# Fitting a nanobody to a helical face of a DUF4145 protein

This site posed a mixed chemical problem: exposed tryptophan, methionine and isoleucine side chains lay among acidic residues. A binder had to cover the greasy surface without stripping water from carboxylates and leaving them unpaired. The target was a DUF4145 domain-containing protein from Burkholderiales, and the binder was a nanobody. All structures and binding effects here were computed, not measured.

Target sequence: MNRLFEATCEELNERFKRAKLPLSYHNGFIQIVSDPMTEEKISKPFWELIANSKWKNVEIDMMEAIDRRESAQRDPAFYAAKALESVIKIISKDKGWTRGNERGASQFIDNLQSVKSGAFITDWEADCLRLIFGKVRNELGHGPGGEPMPELTLEQTDWVIEAAMSWTKSLIERM

Starting nanobody: DVQLQASGGGSVQAGGSLRLSCVASQNLFSFYYAGWYRQVPGSQRERVALISIAPQPYAGSVEGRFTISRDNAKNSIYLQMNNLKPEDSAVYYCRAFASGFYWGQGTQVTVSS

Predicted starting complex, target first:
């Protein structure tokens, strides 16, 4: 009985793969899965690199982003951006580039861009990061004040999550 | 194929305790994180607890009463449930995440008043 059920599940998932549908079935649940290239080049390296206590807050926020995205809850992209902000803060602190009076993500980006850091990131990389935080973190973060929060499409949400993972991978690998 | 096997459900009176277990067919380090969810029929699944290296914040309704833990040597995660209430009655599922989500089959928890 259990063997037949397992074989049926494997057959269903193989048919999803052959049809190039981004779906998988497991124990009564159908889910959307990322394509294999994204998993191999972005997601897997991200999780491997942050798998220690130093990155605990990055892990917490990315787990929240992915869980919210899977359950179609609000603001998964906000949590992905929050995870990336934690990466920047942790690197700045770990390398001794903090000034002690940073008030937001932009000032931590300044630290990574600074002469003291030896330009750990380039000016154009800093611009990219500021754009992400400005649009995703700051604009989406207005919700608790009673204003409606902007809604991203599933594809836009996936892009932000993947971008946060990719940035995290690159930044950690430079340390 | 990844298999998760949840067990430890049953009937208990309010105020009682249960310990749920979830055994994975693979090493727990092959997953990025895992956790427990519960569902009353006709309702959406509710996240109860998540764990990676250490537990994440719990659902508010179970904070202080439930504890998630893992035993890497036994490829298992656990949910210790104390001071159970009738509103905790649900089917409990373990779930692990890697390239996708892997669900255990549910185990029924029934708390009588």
């Amino acid at each position: 009985m259990n063997r037949l059920f397992e074989a049926t599940c494997e057959e269903l998932n193989e048919r999803f793969k052959r049809a190039k549908l981004p779906l998988s079935y497991h124990n009564g649940f159908i889910q959307i899965v990322s394509d294999p290239m994204t998993e191999e080049k972005i997601s897997k390296p991200f999780w491997e690199l942050i798998a220690n206590s130093k990155w605990k807050n990055v892990e917490i926020d990315m787990m929240e982003a992915i869980d919210r995205r899977e359950s179609a809850q609000r603001d998964p992209a906000f949590y992905a951006a929050k995870a990336l902000e934690s990466v920047i803060k942790i690197i700045s602190k770990d390398k001794g580039w903090t000034r002690g009076n940073e008030r937001g993500a932009s000032q931590f980006i300044d630290n990574l861009q600074s002469v003291k850091s030896g330009a750990f990131i380039t000016d154009w990389e800093a611009d990219c990061l500021r754009l992400i935080f400005g649009k995703v973190r700051n604009e989406l973060g207005h919700g608790p004040g009673g204003e409606p929060m902007p809604e991203l499409t599933l594809e836009q949400t996936d892009w932000v999550i993947e971008a946060a993972m990719s940035w995290t991978k690159s930044l950690i690998e430079r340390m | 194929d990844v298999q998760l096997q949840a067990s430890g459900g049953g009937s208990v009176q309010a105020g009682g305790s249960l310990r749920l277990s979830c055994v994975a067919s693979q090493n727990l380090f092959s997953f990025y994180y895992a956790g427990w969810y519960r569902q009353v029929p006709g309702s959406q699944r509710e996240r109860v607890a998540l764990i990676s290296i250490a537990p994440q914040p719990y659902a508010g309704s179970v904070e202080g009463r439930f504890t998630i833990s893992r035993d890497n040597a036994k490829n298992s995660i656990y949910l210790q449930m104390n001071n159970l209430k009738p509103e905790d009655s649900a089917v409990y599922y373990c779930r692990a995440f890697a390239s996708g989500f892997y669900w255990g089959q549910g185990t029924q928890v029934t708390v009588s008043s």

Each mutant was made from, and compared with, the best design so far, which I call the parent sequence.

## The central helical patch

The Y33L/R95Y mutant was predicted to be strongly affinity-lowering. In the parent, Y33 of CDR1 lay against the target's W47 and M63, while R95 of CDR3 formed salt bridges with the target's D67 and E70. The mutant could not be placed reliably. Removing a positive charge beside those acids was a plausible cost, but it could not be separated from the loss of the ring at position 33.

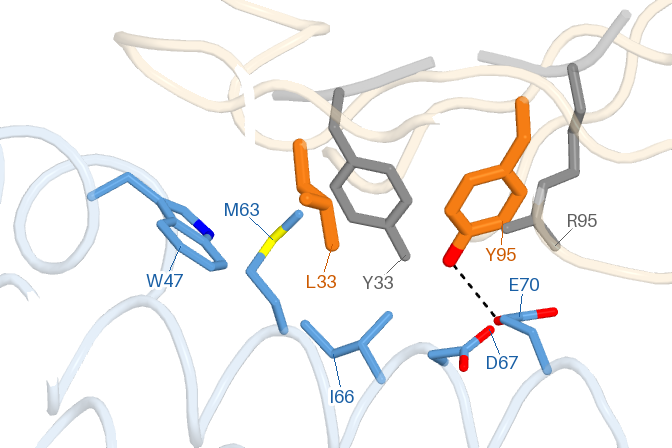
Y33L and R95Y near target W47, M63, D67 and E70, with old side chains in gray, new ones in orange and target residues in blue. Only one of the repeated predictions is pictured each time, with dashes for its possible hydrogen bonds; the text goes by what most predictions agree on, which may be fewer bonds.

With Y32H and Y33N together in CDR1, affinity was expected to decrease. Y32 had hydrogen-bonded to target E39 and leaned on target W47, whereas H32 only grazed W47 and E48. N33 still reached target W47 and M63, but the nanobody shifted, and its V2 lost a backbone hydrogen bond to target H26. Histidine may have been too short to stand in for tyrosine, although either mutation could have contributed.

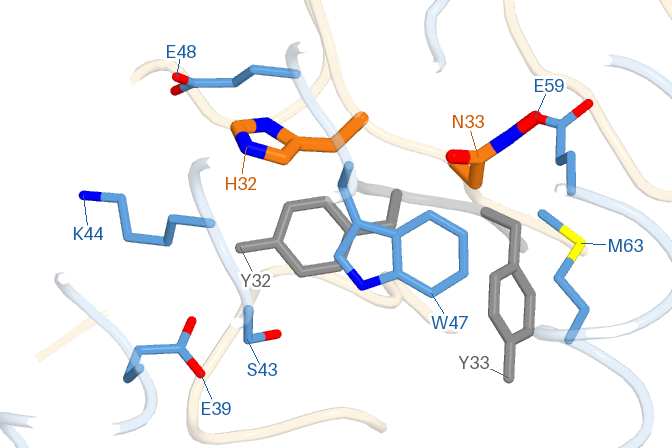
Y32H and Y33N beside target E39, W47, E48 and M63.

## The rim of the patch and the CDR2 face

My read on S99A, from the prediction: probably a large loss in affinity. This CDR3 serine had rested against target E39, and with alanine there, no dependable binding mode emerged. Only a hydroxyl had been removed, and the contacts did not explain so large an effect.

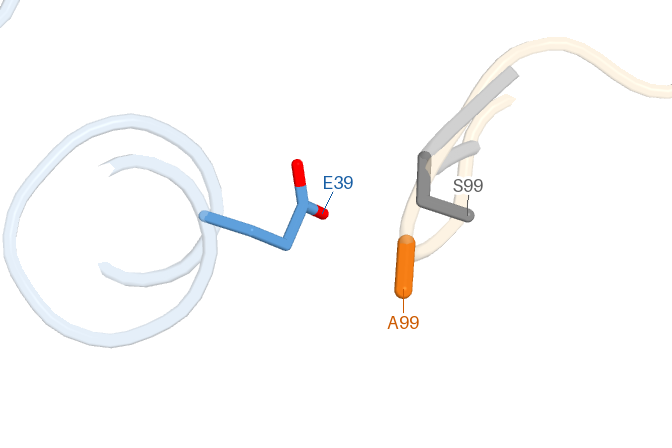
S99A next to target E39.

Benchmarked against the parent sequence, I53E ranked far lower for predicted binding. I53 in CDR2 had nestled against A51 and N52 in a target loop, and the mutant had no trustworthy placement. A likely reason was that glutamate was costly to desolvate there and brought negative charge toward an already acidic face.

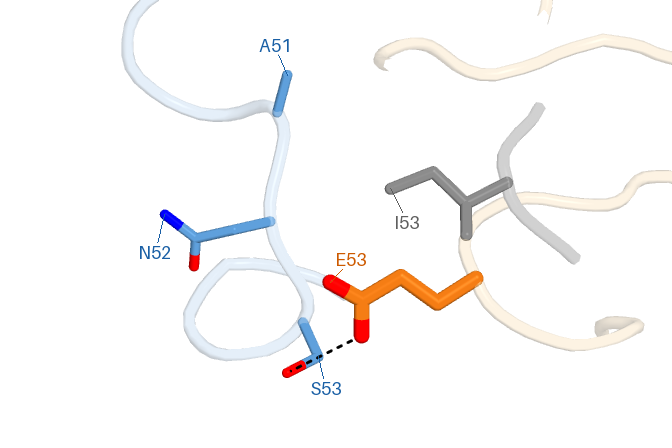
I53E beside target A51, N52 and S53.

S52L with F101G greatly weakened modelled binding. S52 in CDR2 had hydrogen-bonded to target E59. F101 in CDR3 had made a backbone hydrogen bond to target Q31 and lain across Q31, I66 and E70. The mutant gave no convincing complex. Leucine lacked the hydroxyl, and glycine both removed a ring and made the loop more flexible, so either could have been responsible.

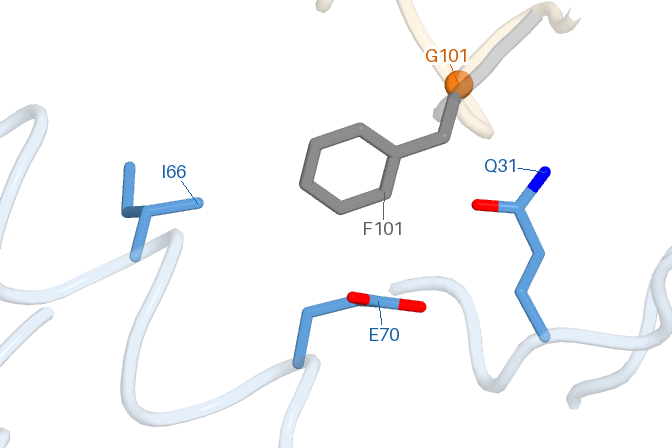
F101G, with the mutant laid onto the parent's pose, near target Q31, I66 and E70.

The Y33D/L50H mutant was predicted to be roughly affinity-preserving. D33 kept contact with target W47 but traded M63 for E59, bringing like charges close together. In CDR2, H50 met target M63 as leucine had. The nanobody moved, bringing its F31 and Y32 onto target K44 and its A54 onto target A51, while giving up the salt bridge from its R47 to E64 and the hydrogen bond from its S52 to E59. The new packing may have offset those costs. With no net gain, the parent stayed.

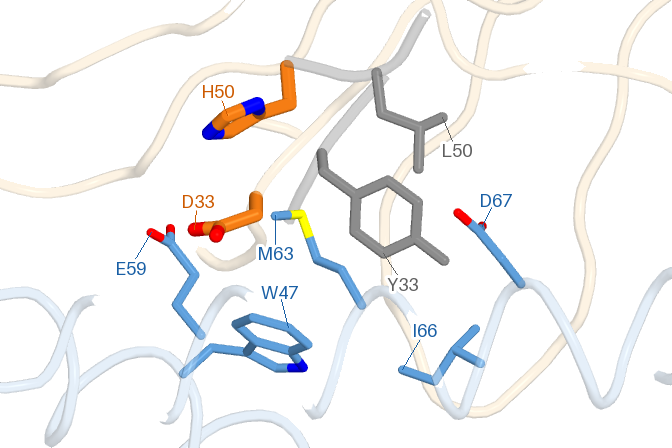
Y33D and L50H among target W47, E59, M63 and D67.

## The strand edge and the flanks of the patch

With Y102D in place, affinity was expected to drop sharply. Y102 in CDR3 had lain against H26 on a target strand, and the aspartate mutant could not be positioned with confidence. A small, strongly hydrated carboxylate was presumably a poor replacement for that packing surface.

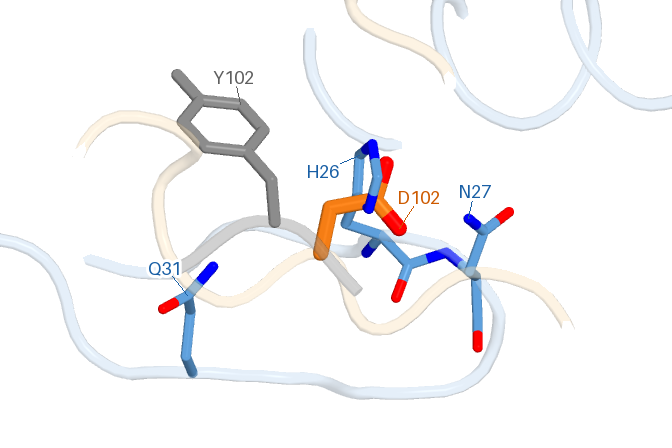
Y102D, with the mutant overlaid on the parent's pose, near target H26, N27 and Q31.

My read on G100Q, as computed: probably a gain in affinity. The CDR3 glycine had only brushed target Q31 and V33. Glutamine reached far enough to hydrogen-bond with target S24 and sit against V33, so its methylene stem and polar tip seemed to suit this mixed surface. Some packing by the binder's I53, Q56 and F101 was lost, apparently at an acceptable price. G100Q was carried into the parent sequence.

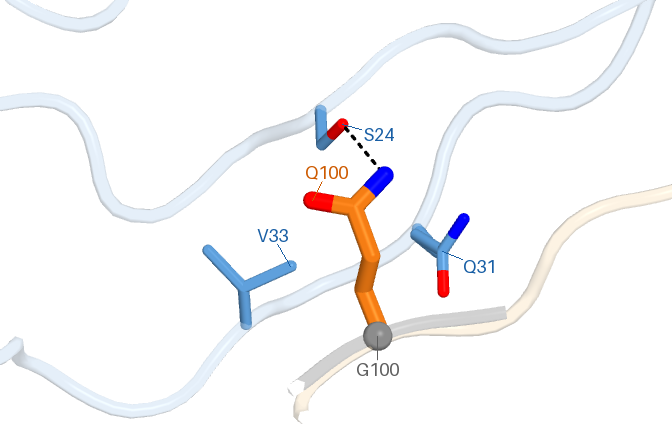
G100Q with target S24, Q31 and V33.

Against this new parent, Y32F/Y102G ranked far lower for predicted binding. Y32 had hydrogen-bonded to target E39 while touching K44 and W47, and Y102 had covered target H26. No reliable arrangement was found for the mutant. Phenylalanine kept the ring but lacked the bonding hydroxyl, and glycine removed a side chain altogether. The pair did not reveal which loss mattered more.

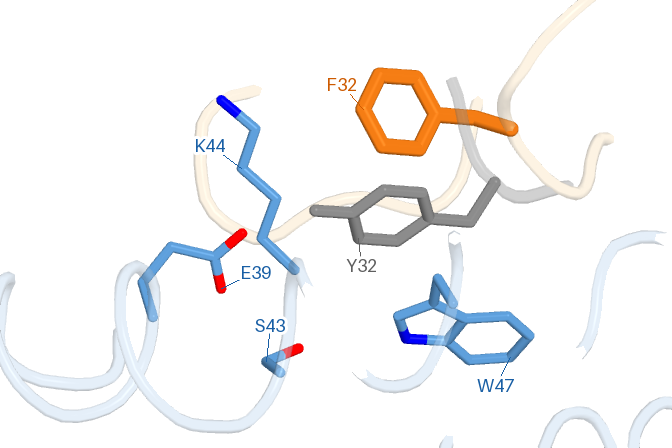
Y32F, with the mutant superimposed on the parent's pose, beside target E39, S43, K44 and W47.

Q56T severely weakened computed binding. In this parent, Q56 of CDR2 had no consistent target contact, and threonine merely skimmed the target's K56 and E59. Yet the nanobody repositioned: its Y32 lost both target E39 and W47, and its F97 left target I66. New contacts, including binder Y33 with target E59, apparently did not compensate. The local contacts did not explain the move, though a beta-branched residue could have altered the loop's shape.

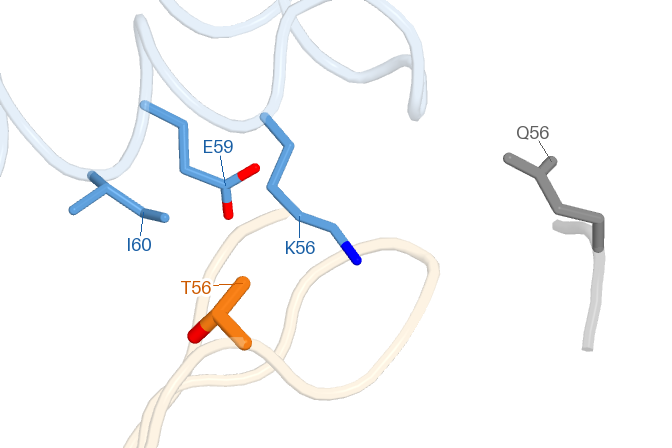
Q56T, with the parent nanobody laid onto the new pose, near target K56, E59 and I60.

## The hydrophobic core and its neighbouring loop

The Y33F/P55A mutant was predicted to be affinity-enhancing. F33 retained target W47 and M63 and added I66, consistent with a less polar ring suiting those hydrophobic neighbours. In CDR2, P55 had hardly reached target A51, whereas A55 settled against target K56 and I60. The binder's A54 also gained contact with K56 and a backbone hydrogen bond to target E59, suggesting that removing proline let the loop fit more closely. Neither mutation was tested alone, and both joined G100Q in the parent sequence.

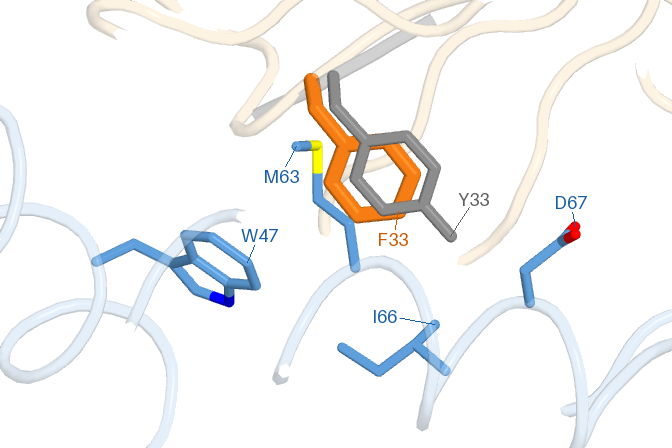
Y33F among target W47, M63, I66 and D67.

With A54H, affinity was expected to stay about where it was. Histidine kept alanine's contact with target K56 and its backbone bond to E59. It also spread over target A51, N52 and S53, adding hydrogen bonds to E59 and the S53 backbone. Meanwhile, binder Y32 lost target K44 and binder I53 lost target A51. Those losses, or the cost of burying polar groups, may have cancelled the benefit. The parent was unchanged.

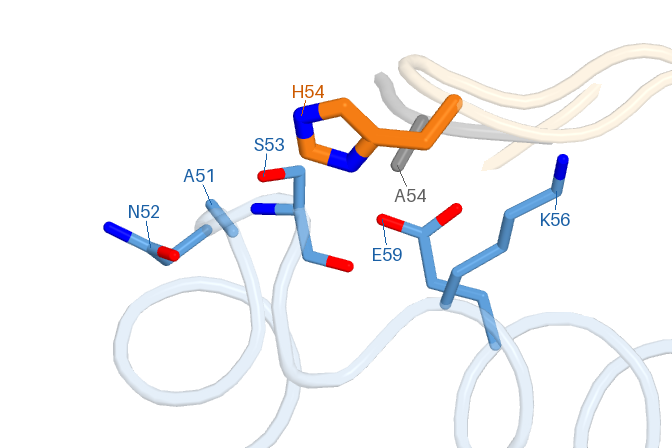
A54H against target A51, N52, S53, K56 and E59.

My read on the modelled Y32I/F33Y/P57F/S99A mutant: probably a large loss in affinity. The complex rearranged, and I32 touched target E48 in place of E39, K44 and W47. Y33 kept W47 but slid from target M63 and I66 toward A51 and E59. In CDR2, F57 met target K56, I60 and E59, where proline had met M63. A99 lost serine's backbone bond to target S34 and scarcely reached E39. I suspected the retreat from the hydrophobic patch, but no single mutation could be blamed.

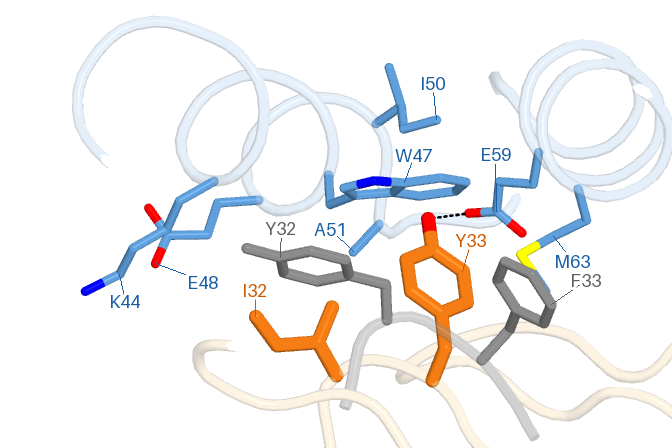
F33Y and Y32I near target K44, W47, E48, A51, E59 and M63.

Compared with the parent sequence, F33V/S99G ranked far lower for predicted binding. V33 still touched target W47 and M63 but exchanged I66 for E59. G99 lost the backbone bond to target S34 and most of the contact with E39. As the nanobody shifted, its Y32 also came away from target E39 and K44. A smaller core residue, a looser CDR3 or both may have allowed the slip.

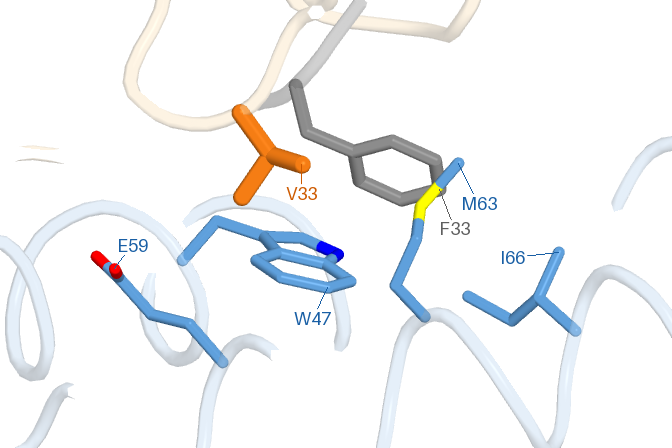
F33V with target W47, E59, M63 and I66.

A54H, P57I, S99A and Y102L together improved predicted binding. H54 covered target A51, N52 and S53 and added a hydrogen bond to E59 alongside the existing backbone one. I57 extended proline's contact with target M63 to I60, a reasonable match of hydrophobic side chains. A99 kept a backbone bond to target S34 and stayed against E39, while L102 only grazed target H26 and Q31.

There were apparent costs too: binder R95 lost its salt bridge to D67, binder W103 lost its backbone bond to H26, and binder R47 came near the like charge of target R68. A54H alone had been neutral and S99A alone very damaging in an earlier parent, so their effects seemed to depend on context or to be outweighed by their partners. All four mutations were kept, with the credit belonging to the set.

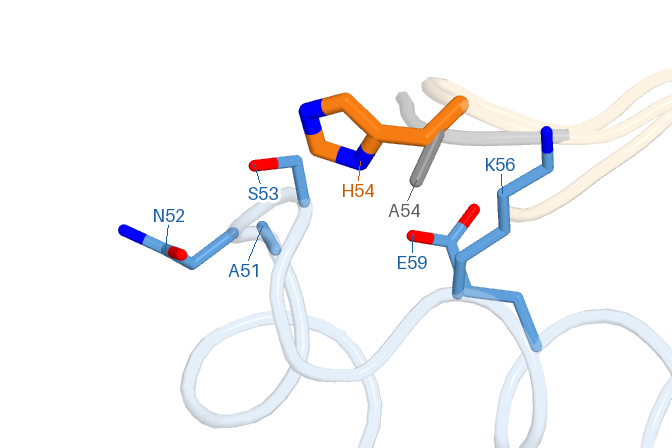
A54H beside target A51, N52, S53, K56 and E59.

## What this target wanted from a binder

That last mutant was the best design, carrying Y33F, A54H, P55A, P57I, S99A, G100Q and Y102L. It ranked far above the start for predicted binding, and its interface was modelled with confidence.

Final nanobody: DVQLQASGGGSVQAGGSLRLSCVASQNLFSFYFAGWYRQVPGSQRERVALISIHAQIYAGSVEGRFTISRDNAKNSIYLQMNNLKPEDSAVYYCRAFAAQFLWGQGTQVTVSS

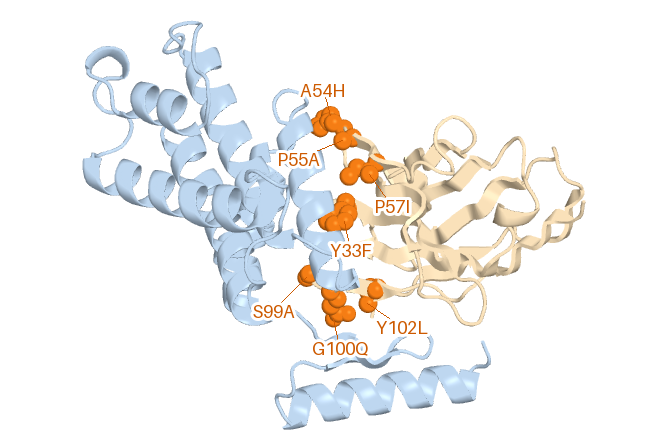
The final complex, with the target in pale blue, the nanobody in pale orange and side chains that differ from the start as orange spheres.

The predictions favored a hydrophobic centre, with the binder's F33, L50, I57, F97 and F101 covering the target's W47, I60, M63 and I66. Around it, the target's acids had polar or positive partners on the binder: Y32 for E39, S52 and H54 for E59, framework Y37 and R47 for D67, R47 also for E64, and R95 for E70. Several of these roles rested on modelled contacts alone. The only isolated gain came from glutamine at binder position 100, reaching toward target S24 and V33. A small residue at 55 and an aliphatic one at 57 were favored as parts of combinations.

The predictions argued against acids at binder positions 53 and 102 and against threonine at 56. Every mutant that replaced Y32, R95 or F101 also fared worse, though always alongside other changes. Position 99 was best judged in context, since alanine there appeared both in severe predicted losses and in the best design. Overall, the favored binder kept tyrosine against target E39 and W47, put nonpolar side chains over the helical patch, and offered the surrounding carboxylates hydrogen bond donors or positive charge.